The target is a putative bacterial pre-16S rRNA nuclease.

Target sequence: MKYLGIDYGTRRLGLAVSGELDFSYPLAVIENTETLLSDIEKICKDNKIESIVIGESKDFAQNDNEIMTEVREFKAKLEESLGLPVHLHPEFLTSMEAERLQGSNSLNDASAAALILKSYLDTINNKNNNI

Starting binder sequence: QFNFLYKFSAEQVKQQLAFAFETYSKDRAVLYAMSFMAEYDSEDYSDEALKTFSEIFKEKGIDFEEVKKNLSEKERKIFQKGLDRYEEFLKELQ

Co-folded model of the target and the binder:
Amino acid sequence: MKYLGIDYGTRRLGLAVSGELDFSYPLAVIENTETLLSDIEKICKDNKIESIVIGESKDFAQNDNEIMTEVREFKAKLEESLGLPVHLHPEFLTSMEAERLQGSNSLNDASAAALILKSYLDTINNKNNNI
Amino acid sequence: QFNFLYKFSAEQVKQQLAFAFETYSKDRAVLYAMSFMAEYDSEDYSDEALKTFSEIFKEKGIDFEEVKKNLSEKERKIFQKGLDRYEEFLKELQ
């Protein structure tokens, strides 16, 4: 199954795509504009995406409820427009989020999306294997 | 098939390899790169992108045969497909 990972931001989205062996690849950074849904639709078609994963994050520096309201609205619009399954993956103040906010080692918004997608794929591939 | 644009620039290759080496062990990061190579044709890369793979692997001191021997059968098949494509690309650049 081919997944699109999304690091949702109010200004920009980081995008990642799954590949062979369930590796996650940084794909792109796009702007959060009025054309966002059509941009994602084109990306999903061009990359043969079958399912979407969106990071579930908190932003205590701005508004705790505002960004998750946007994320849930975005999820609903994607499901309606694309007819694809959309999953929220819970990542509260993760080391990935902290690194992204602080401009960490060579990582960017697309790499943050790849970490979200990797975390999700690791979860669904971990069939009771306690490591 | 995607035919209209080079999909990957040298900058995108640097980003993907930086992600891989930050996220995985050295050997898994090489498998990651070869798995990526196995999915895409040379037409999807600029010449500079292909050179960037080589430069980073040389910098990291990668021994492809050492990496390959520690892989599962499924992983090794994908790795070899990627490695064959990578080596063919490099010959075409010379």

All structures and binding outcomes here come from computation, and none has been measured.

The first design applies A18P+L31K+E39L to the starting binder, the initial reference. A18 has no steady contact, L31 rests on target L21 and F23, and E39 lies against the like-charged target E20. Binding is predicted to be far worse, and no reliable pose emerges. Proline may disrupt helix 1, and lysine may suit the hydrophobic patch poorly.

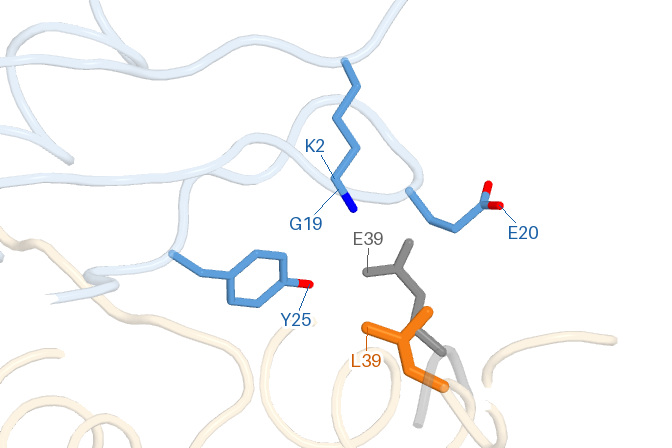
E39L, overlaid on the earlier pose near target K2, G19, E20 and Y25, with the old side chain gray, the new one orange and target residues blue. Here and below, any dashes link polar atoms that lie close in one sampled model; only those that persist from model to model count as bonds in the text.

In K7Y+E22R+R28L, only R28 starts with a partner, target F23. The mutations are predicted to destabilize the complex. R22 hydrogen-bonds to the backbone of target L101, L28 touches target I131 instead of F23, and Y7 stays free. These contacts do not clearly explain the decline.

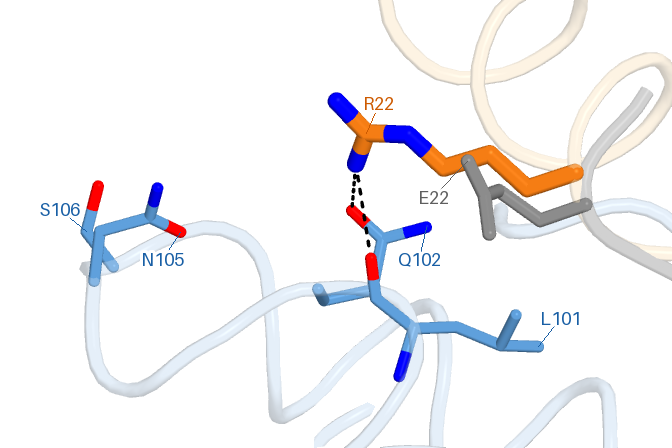
E22R with target L101, Q102, N105 and S106.

A18E+F36Y+E75L alters the noncontacting A18, along with F36, which packs and backbone-bonds with target Y25, and E75, which touches target L21. This design is predicted to bind much worse. Y36 and L75 keep the packing, but the pose shifts and binder positions 32 and 36 lose their backbone bonds to Y25. The added hydroxyl may fit poorly there.

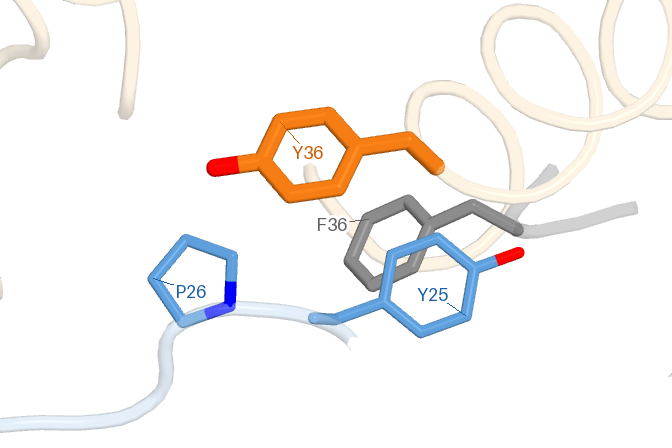
F36Y with target Y25 and P26.

F19W+Y32W+S35W enlarges three interface residues. F19 sits among target P26, S111, A114 and L115; Y32 covers target F23 through Y25 with hydrogen bonds; S35 touches F23 and hydrogen-bonds to Y25. Predicted binding is worse. W19 additionally reaches target S24 and Y25, but W32 and W35 lose their bonds to Y25. The shifted pose suggests that the larger rings are hard to accommodate.

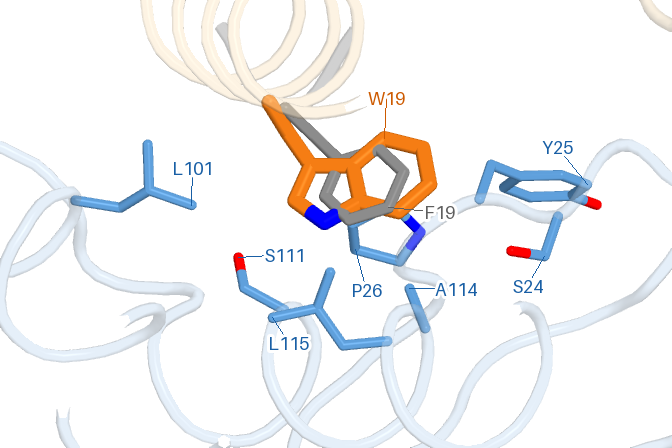
F19W with target S24, Y25, P26, S111, A114 and L115.

In N3S+Q16I+R28E, N3 is unengaged, Q16 lies on target P26 and hydrogen-bonds to its backbone, and R28 touches target F23. The combination is predicted to stabilize the complex and becomes the reference. I16 keeps the P26 packing without the bond, E28 only grazes F23, and S3 is free. Binder E39 also stops pressing on target E20. A nonpolar partner may suit the proline ring, although no mutation is tested alone.

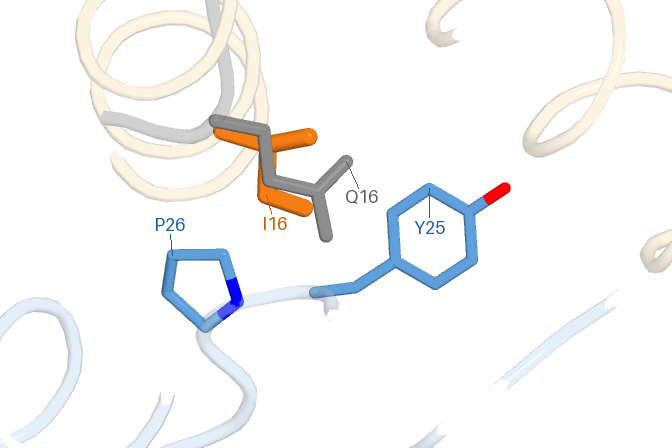
Q16I with target Y25 and P26.

S3M+Y32D+I78S replaces the free S3, the tyrosine spanning target F23 through Y25, and the isoleucine against target E20 and L21. Strong destabilization is predicted. M3 reaches target L27, but D32 retains only F23 and S78 only L21. Exchanging large side chains for small polar ones probably uncovers hydrophobic surface.

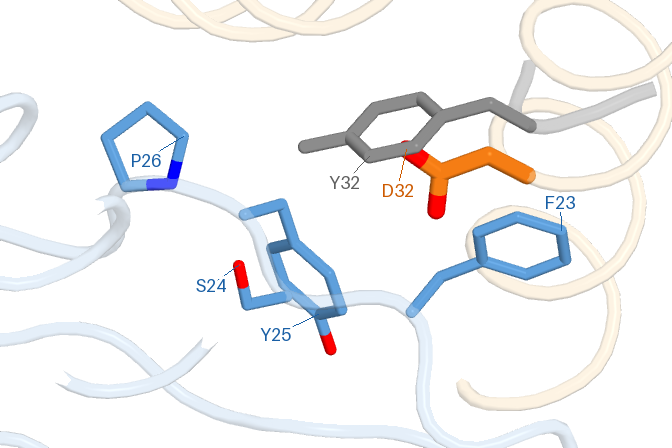
Y32D with target F23, S24, Y25 and P26.

F2N+L5F+I78V changes two noncontacting residues in the N-terminal loop, plus I78 against target E20 and L21. The design is predicted to bind better and is carried forward as the reference. N2 is free, V78 keeps both partners, and F5 reaches target L27. Binder F4 and F8 also lie on L27 in this model, so an aromatic cluster may account for the gain.

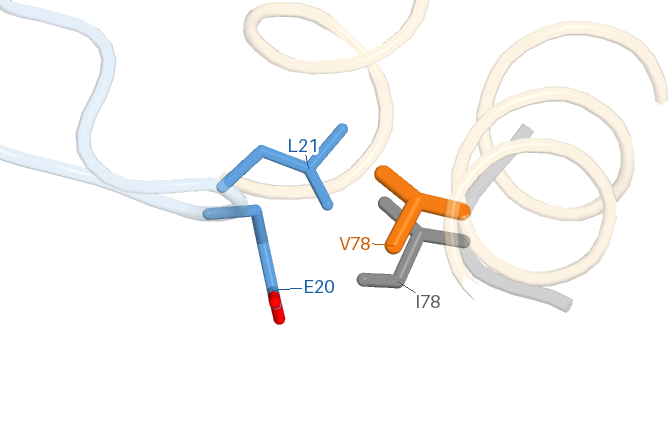
I78V with target E20 and L21.

Q15L+L31M+S35T follows. In the reference, Q15 hydrogen-bonds to target S111 and the L107 backbone, L31 covers target L21 and F23, and S35 bonds to target Y25 and the E20 backbone. The prediction is for worse binding. M31 keeps its partners, while L15 and T35 touch the target without hydrogen bonds, whose loss is a plausible cause.

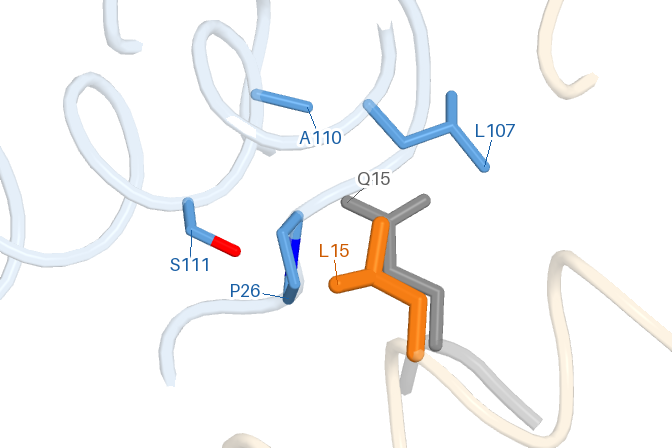
Q15L with target P26, L107, A110 and S111.

In F4A+E22N+D27A, F4 nestles among target V17, L27, A28 and I43, E22 brushes target L101, and D27 is free. The complex is predicted to be destabilized. N22 touches L101, but neither alanine engages, and binder F8 and I16 release target L27 and P26. The F4 ring may anchor this end of the interface.

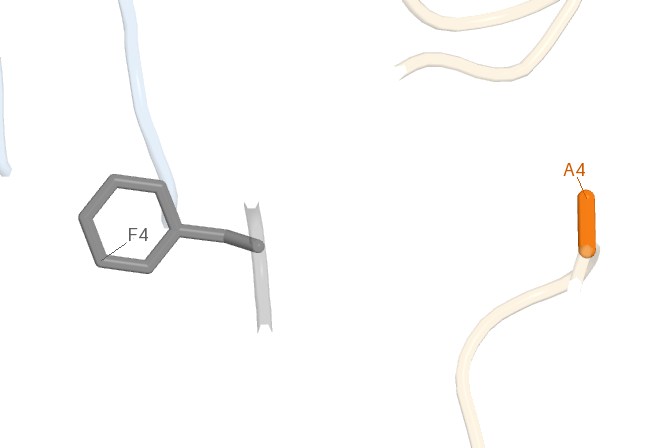
F4A, with the old binder overlaid on the new pose and no target residue near enough to draw.

S35I+F36V+K81R alters the hydrogen-bonding S35, the F36 ring on target Y25 and L27, and the unengaged K81. Predicted binding is far worse, and the binder cannot be placed with confidence. Adjacent β-branched residues may weaken helix 2 while removing the hydroxyl and ring that meet Y25.

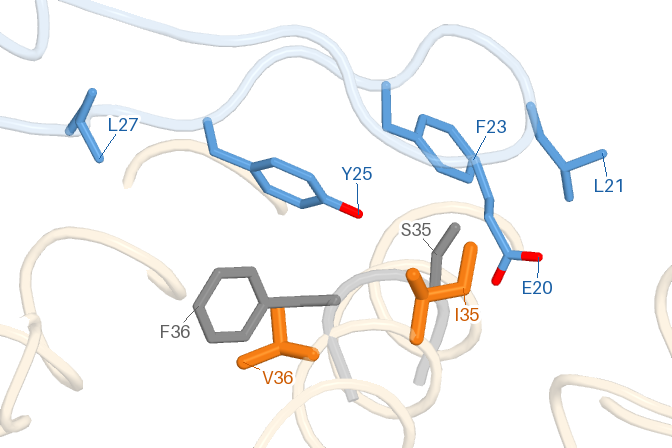
S35I and F36V with target E20, L21, F23, Y25 and L27.

F4A+E39D+S42K removes the F4 ring from its hydrophobic site, shortens E39, which forms a salt bridge with target K2, and replaces the free S42. It is predicted to destabilize the complex severely. A4 and K42 make no steady contact, and D39 loses K2 and settles against the acidic target E20, bonding to its backbone. Poorer charge pairing may compound the loss of the ring.

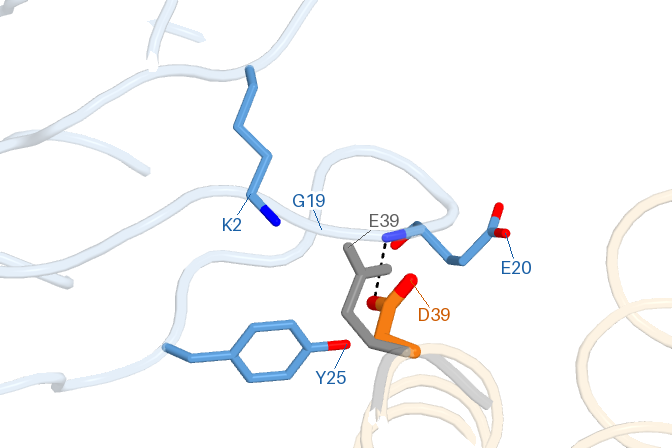
E39D with target K2, G19, E20 and Y25.

Of the residues changed in F36V+K81R+E87L, only F36 contacts the target, at Y25 and L27. This design is predicted to bind far worse. R81 gains a salt bridge to target E20 and L87 stays free, while V36 loses its partners. Valine is probably too short to replace the ring, and the new charge pair does not compensate.

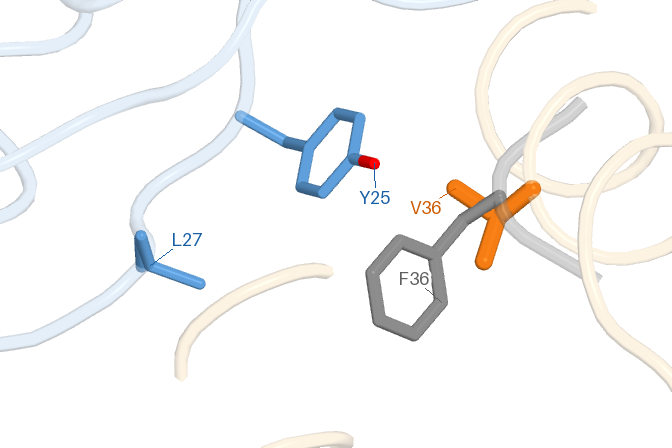
F36V with target Y25 and L27.

Q15L+F36I+E39D alters the binder's links to target L107 and S111, Y25 and L27, and K2, respectively. A large destabilization is predicted. In a shifted pose, L15 touches only P26, I36 only Y25, and D39 stays near E20 without the salt bridge. Losing polar anchors at separate sites probably loosens the whole interface.

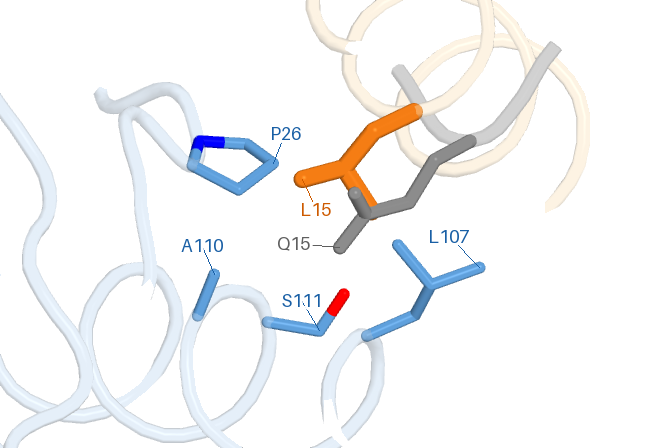
Q15L with target P26, L107, A110 and S111.

S54E+K69S+E87L involves no residue in steady contact with the target. Predicted binding is essentially unchanged, and the reference is kept. The new side chains also make no contact. Tolerance of E87L here points to F36V or K81R as the problem in F36V+K81R+E87L.

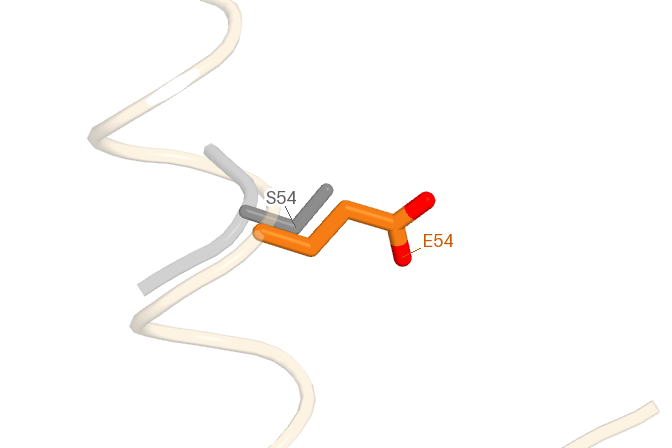
S54E, with no target residue near enough to draw.

F19L+Y32F+F36H changes the rings lying on target P26 and the helix bearing A114 (F19), on F23 through Y25 (Y32), and on Y25 and L27 (F36). Binding is predicted to be much worse. The pose moves, L19 loses A114, F32 loses its hydrogen bond to S24, and H36 loses L27. Even these modest changes seem to spoil a close fit.

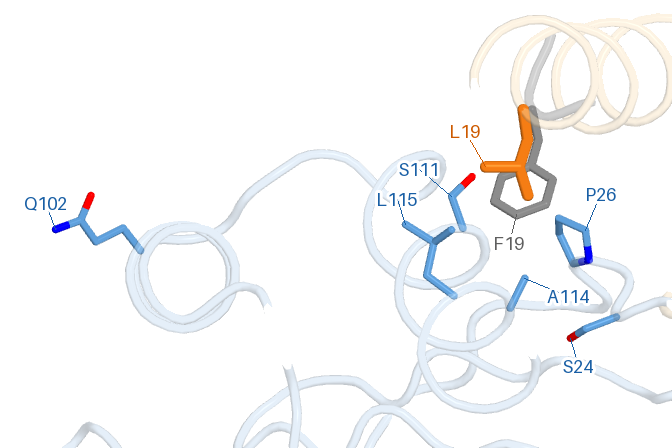
F19L with target S24, P26, Q102, S111, A114 and L115.

In F8Y+E22Y+S35T, F8 rests on target L27, E22 grazes target L101, and S35 bonds to target E20 and Y25. The mutations are predicted to destabilize the complex greatly. Y22 packs against target R100 and L101, but Y8 scarcely reaches L27, binder F4 leaves it, and T35 again lacks serine's hydrogen bonds. Threonine's methyl group may prevent the required geometry.

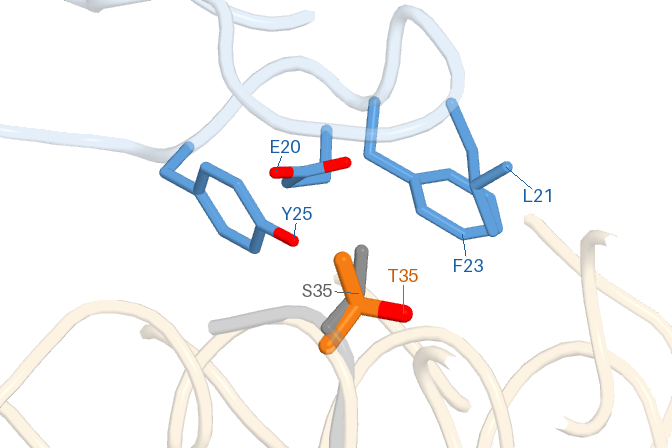
S35T with target E20, L21, F23 and Y25.

Q12W+E28M+L31E replaces Q12, hydrogen-bonded to the target L27 backbone, E28 at the edge of target F23, and L31 on target L21 and F23. Far worse binding is predicted. W12 spreads over target P26 through A28 and A110 without the bond, and M28 and E31 lie on F23. Binder F4 and F8 leave L27, perhaps crowded out by tryptophan, and burying E31 may add a penalty.

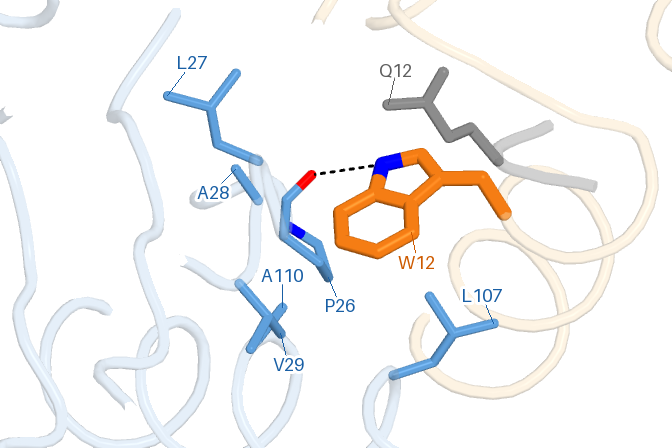
Q12W with target P26, L27, A28, V29, L107 and A110.

F4Q+E11K+E22R changes F4 in its hydrophobic site, the free E11, and E22 beside target L101. The complex is predicted to be strongly destabilized. K11 skims target S106 and R22 touches L101, but Q4 disengages and binder F8 leaves target L27. As with alanine, the loop appears to loosen without its phenylalanine.

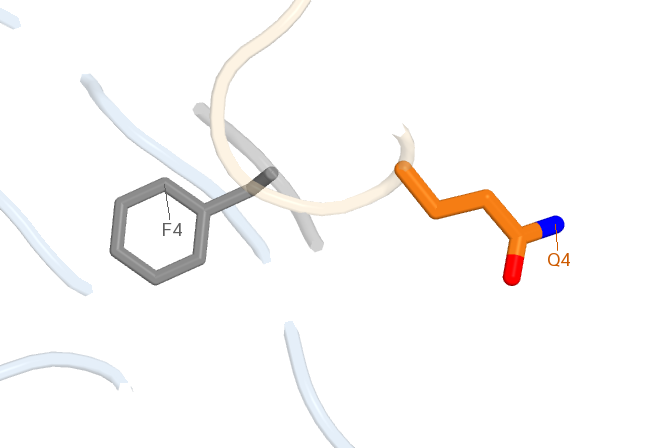
F4Q, with the old binder overlaid on the new pose and no target residue near enough to draw.

Q15V+Y32V+S35I replaces residues that hydrogen-bond to target L107 and S111, S24, and E20 and Y25, respectively. The design is predicted to bind worse. All three new side chains touch the target, but those bonds disappear and the pose shifts. Hydrophobic contact apparently cannot substitute for them.

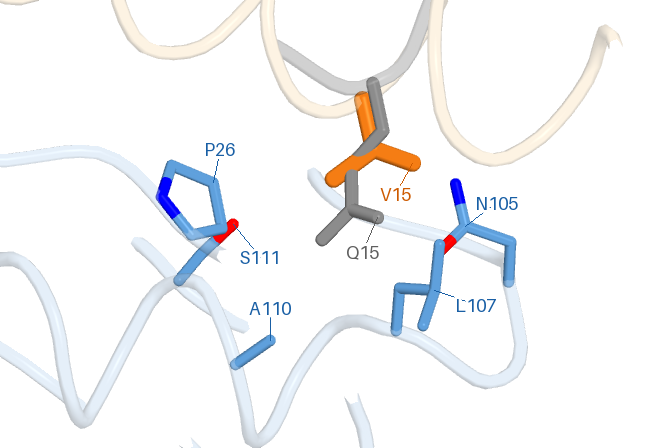
Q15V with target P26, N105, L107, A110 and S111.

The best design carries N3S+Q16I+R28E and F2N+L5F+I78V. It is predicted to bind far better than the starting binder, with a confidently modelled interface.

Final binder sequence: QNSFFYKFSAEQVKQILAFAFETYSKDEAVLYAMSFMAEYDSEDYSDEALKTFSEIFKEKGIDFEEVKKNLSEKERKVFQKGLDRYEEFLKELQ

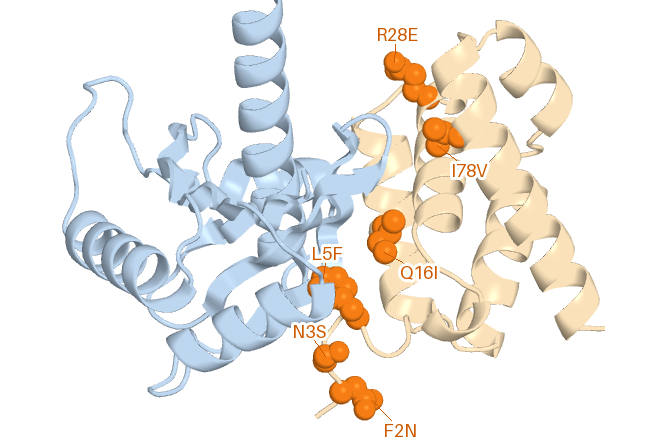
The final complex, with the target pale blue, the binder pale orange and side chains that differ from the start as orange spheres.

The predictions favor a binder that covers the target's largely hydrophobic stretch from L21 to A28, though mutations were always combined and individual preferences are inferred. Phenylalanines at binder positions 4, 5 and 8 gather around target L27, and I16 covers P26. F19 bridges P26 and the helix bearing A114 and L115, while Y32 and F36 lie along target F23 to L27. Aliphatic side chains at binder positions 31 and 78 suit target L21.

The favored polar anchors are binder Q12 to the target L27 backbone, Q15 to L107 and S111, the small S35 to E20 and Y25, and E39, long enough to reach K2. The predictions argue against trading these for extra packing, resizing or adding polarity to the rings at binder positions 4, 19 and 36, replacing Y32, or placing charge at position 31. Noncontacting binder positions 54, 69 and 87 appear tolerant of change.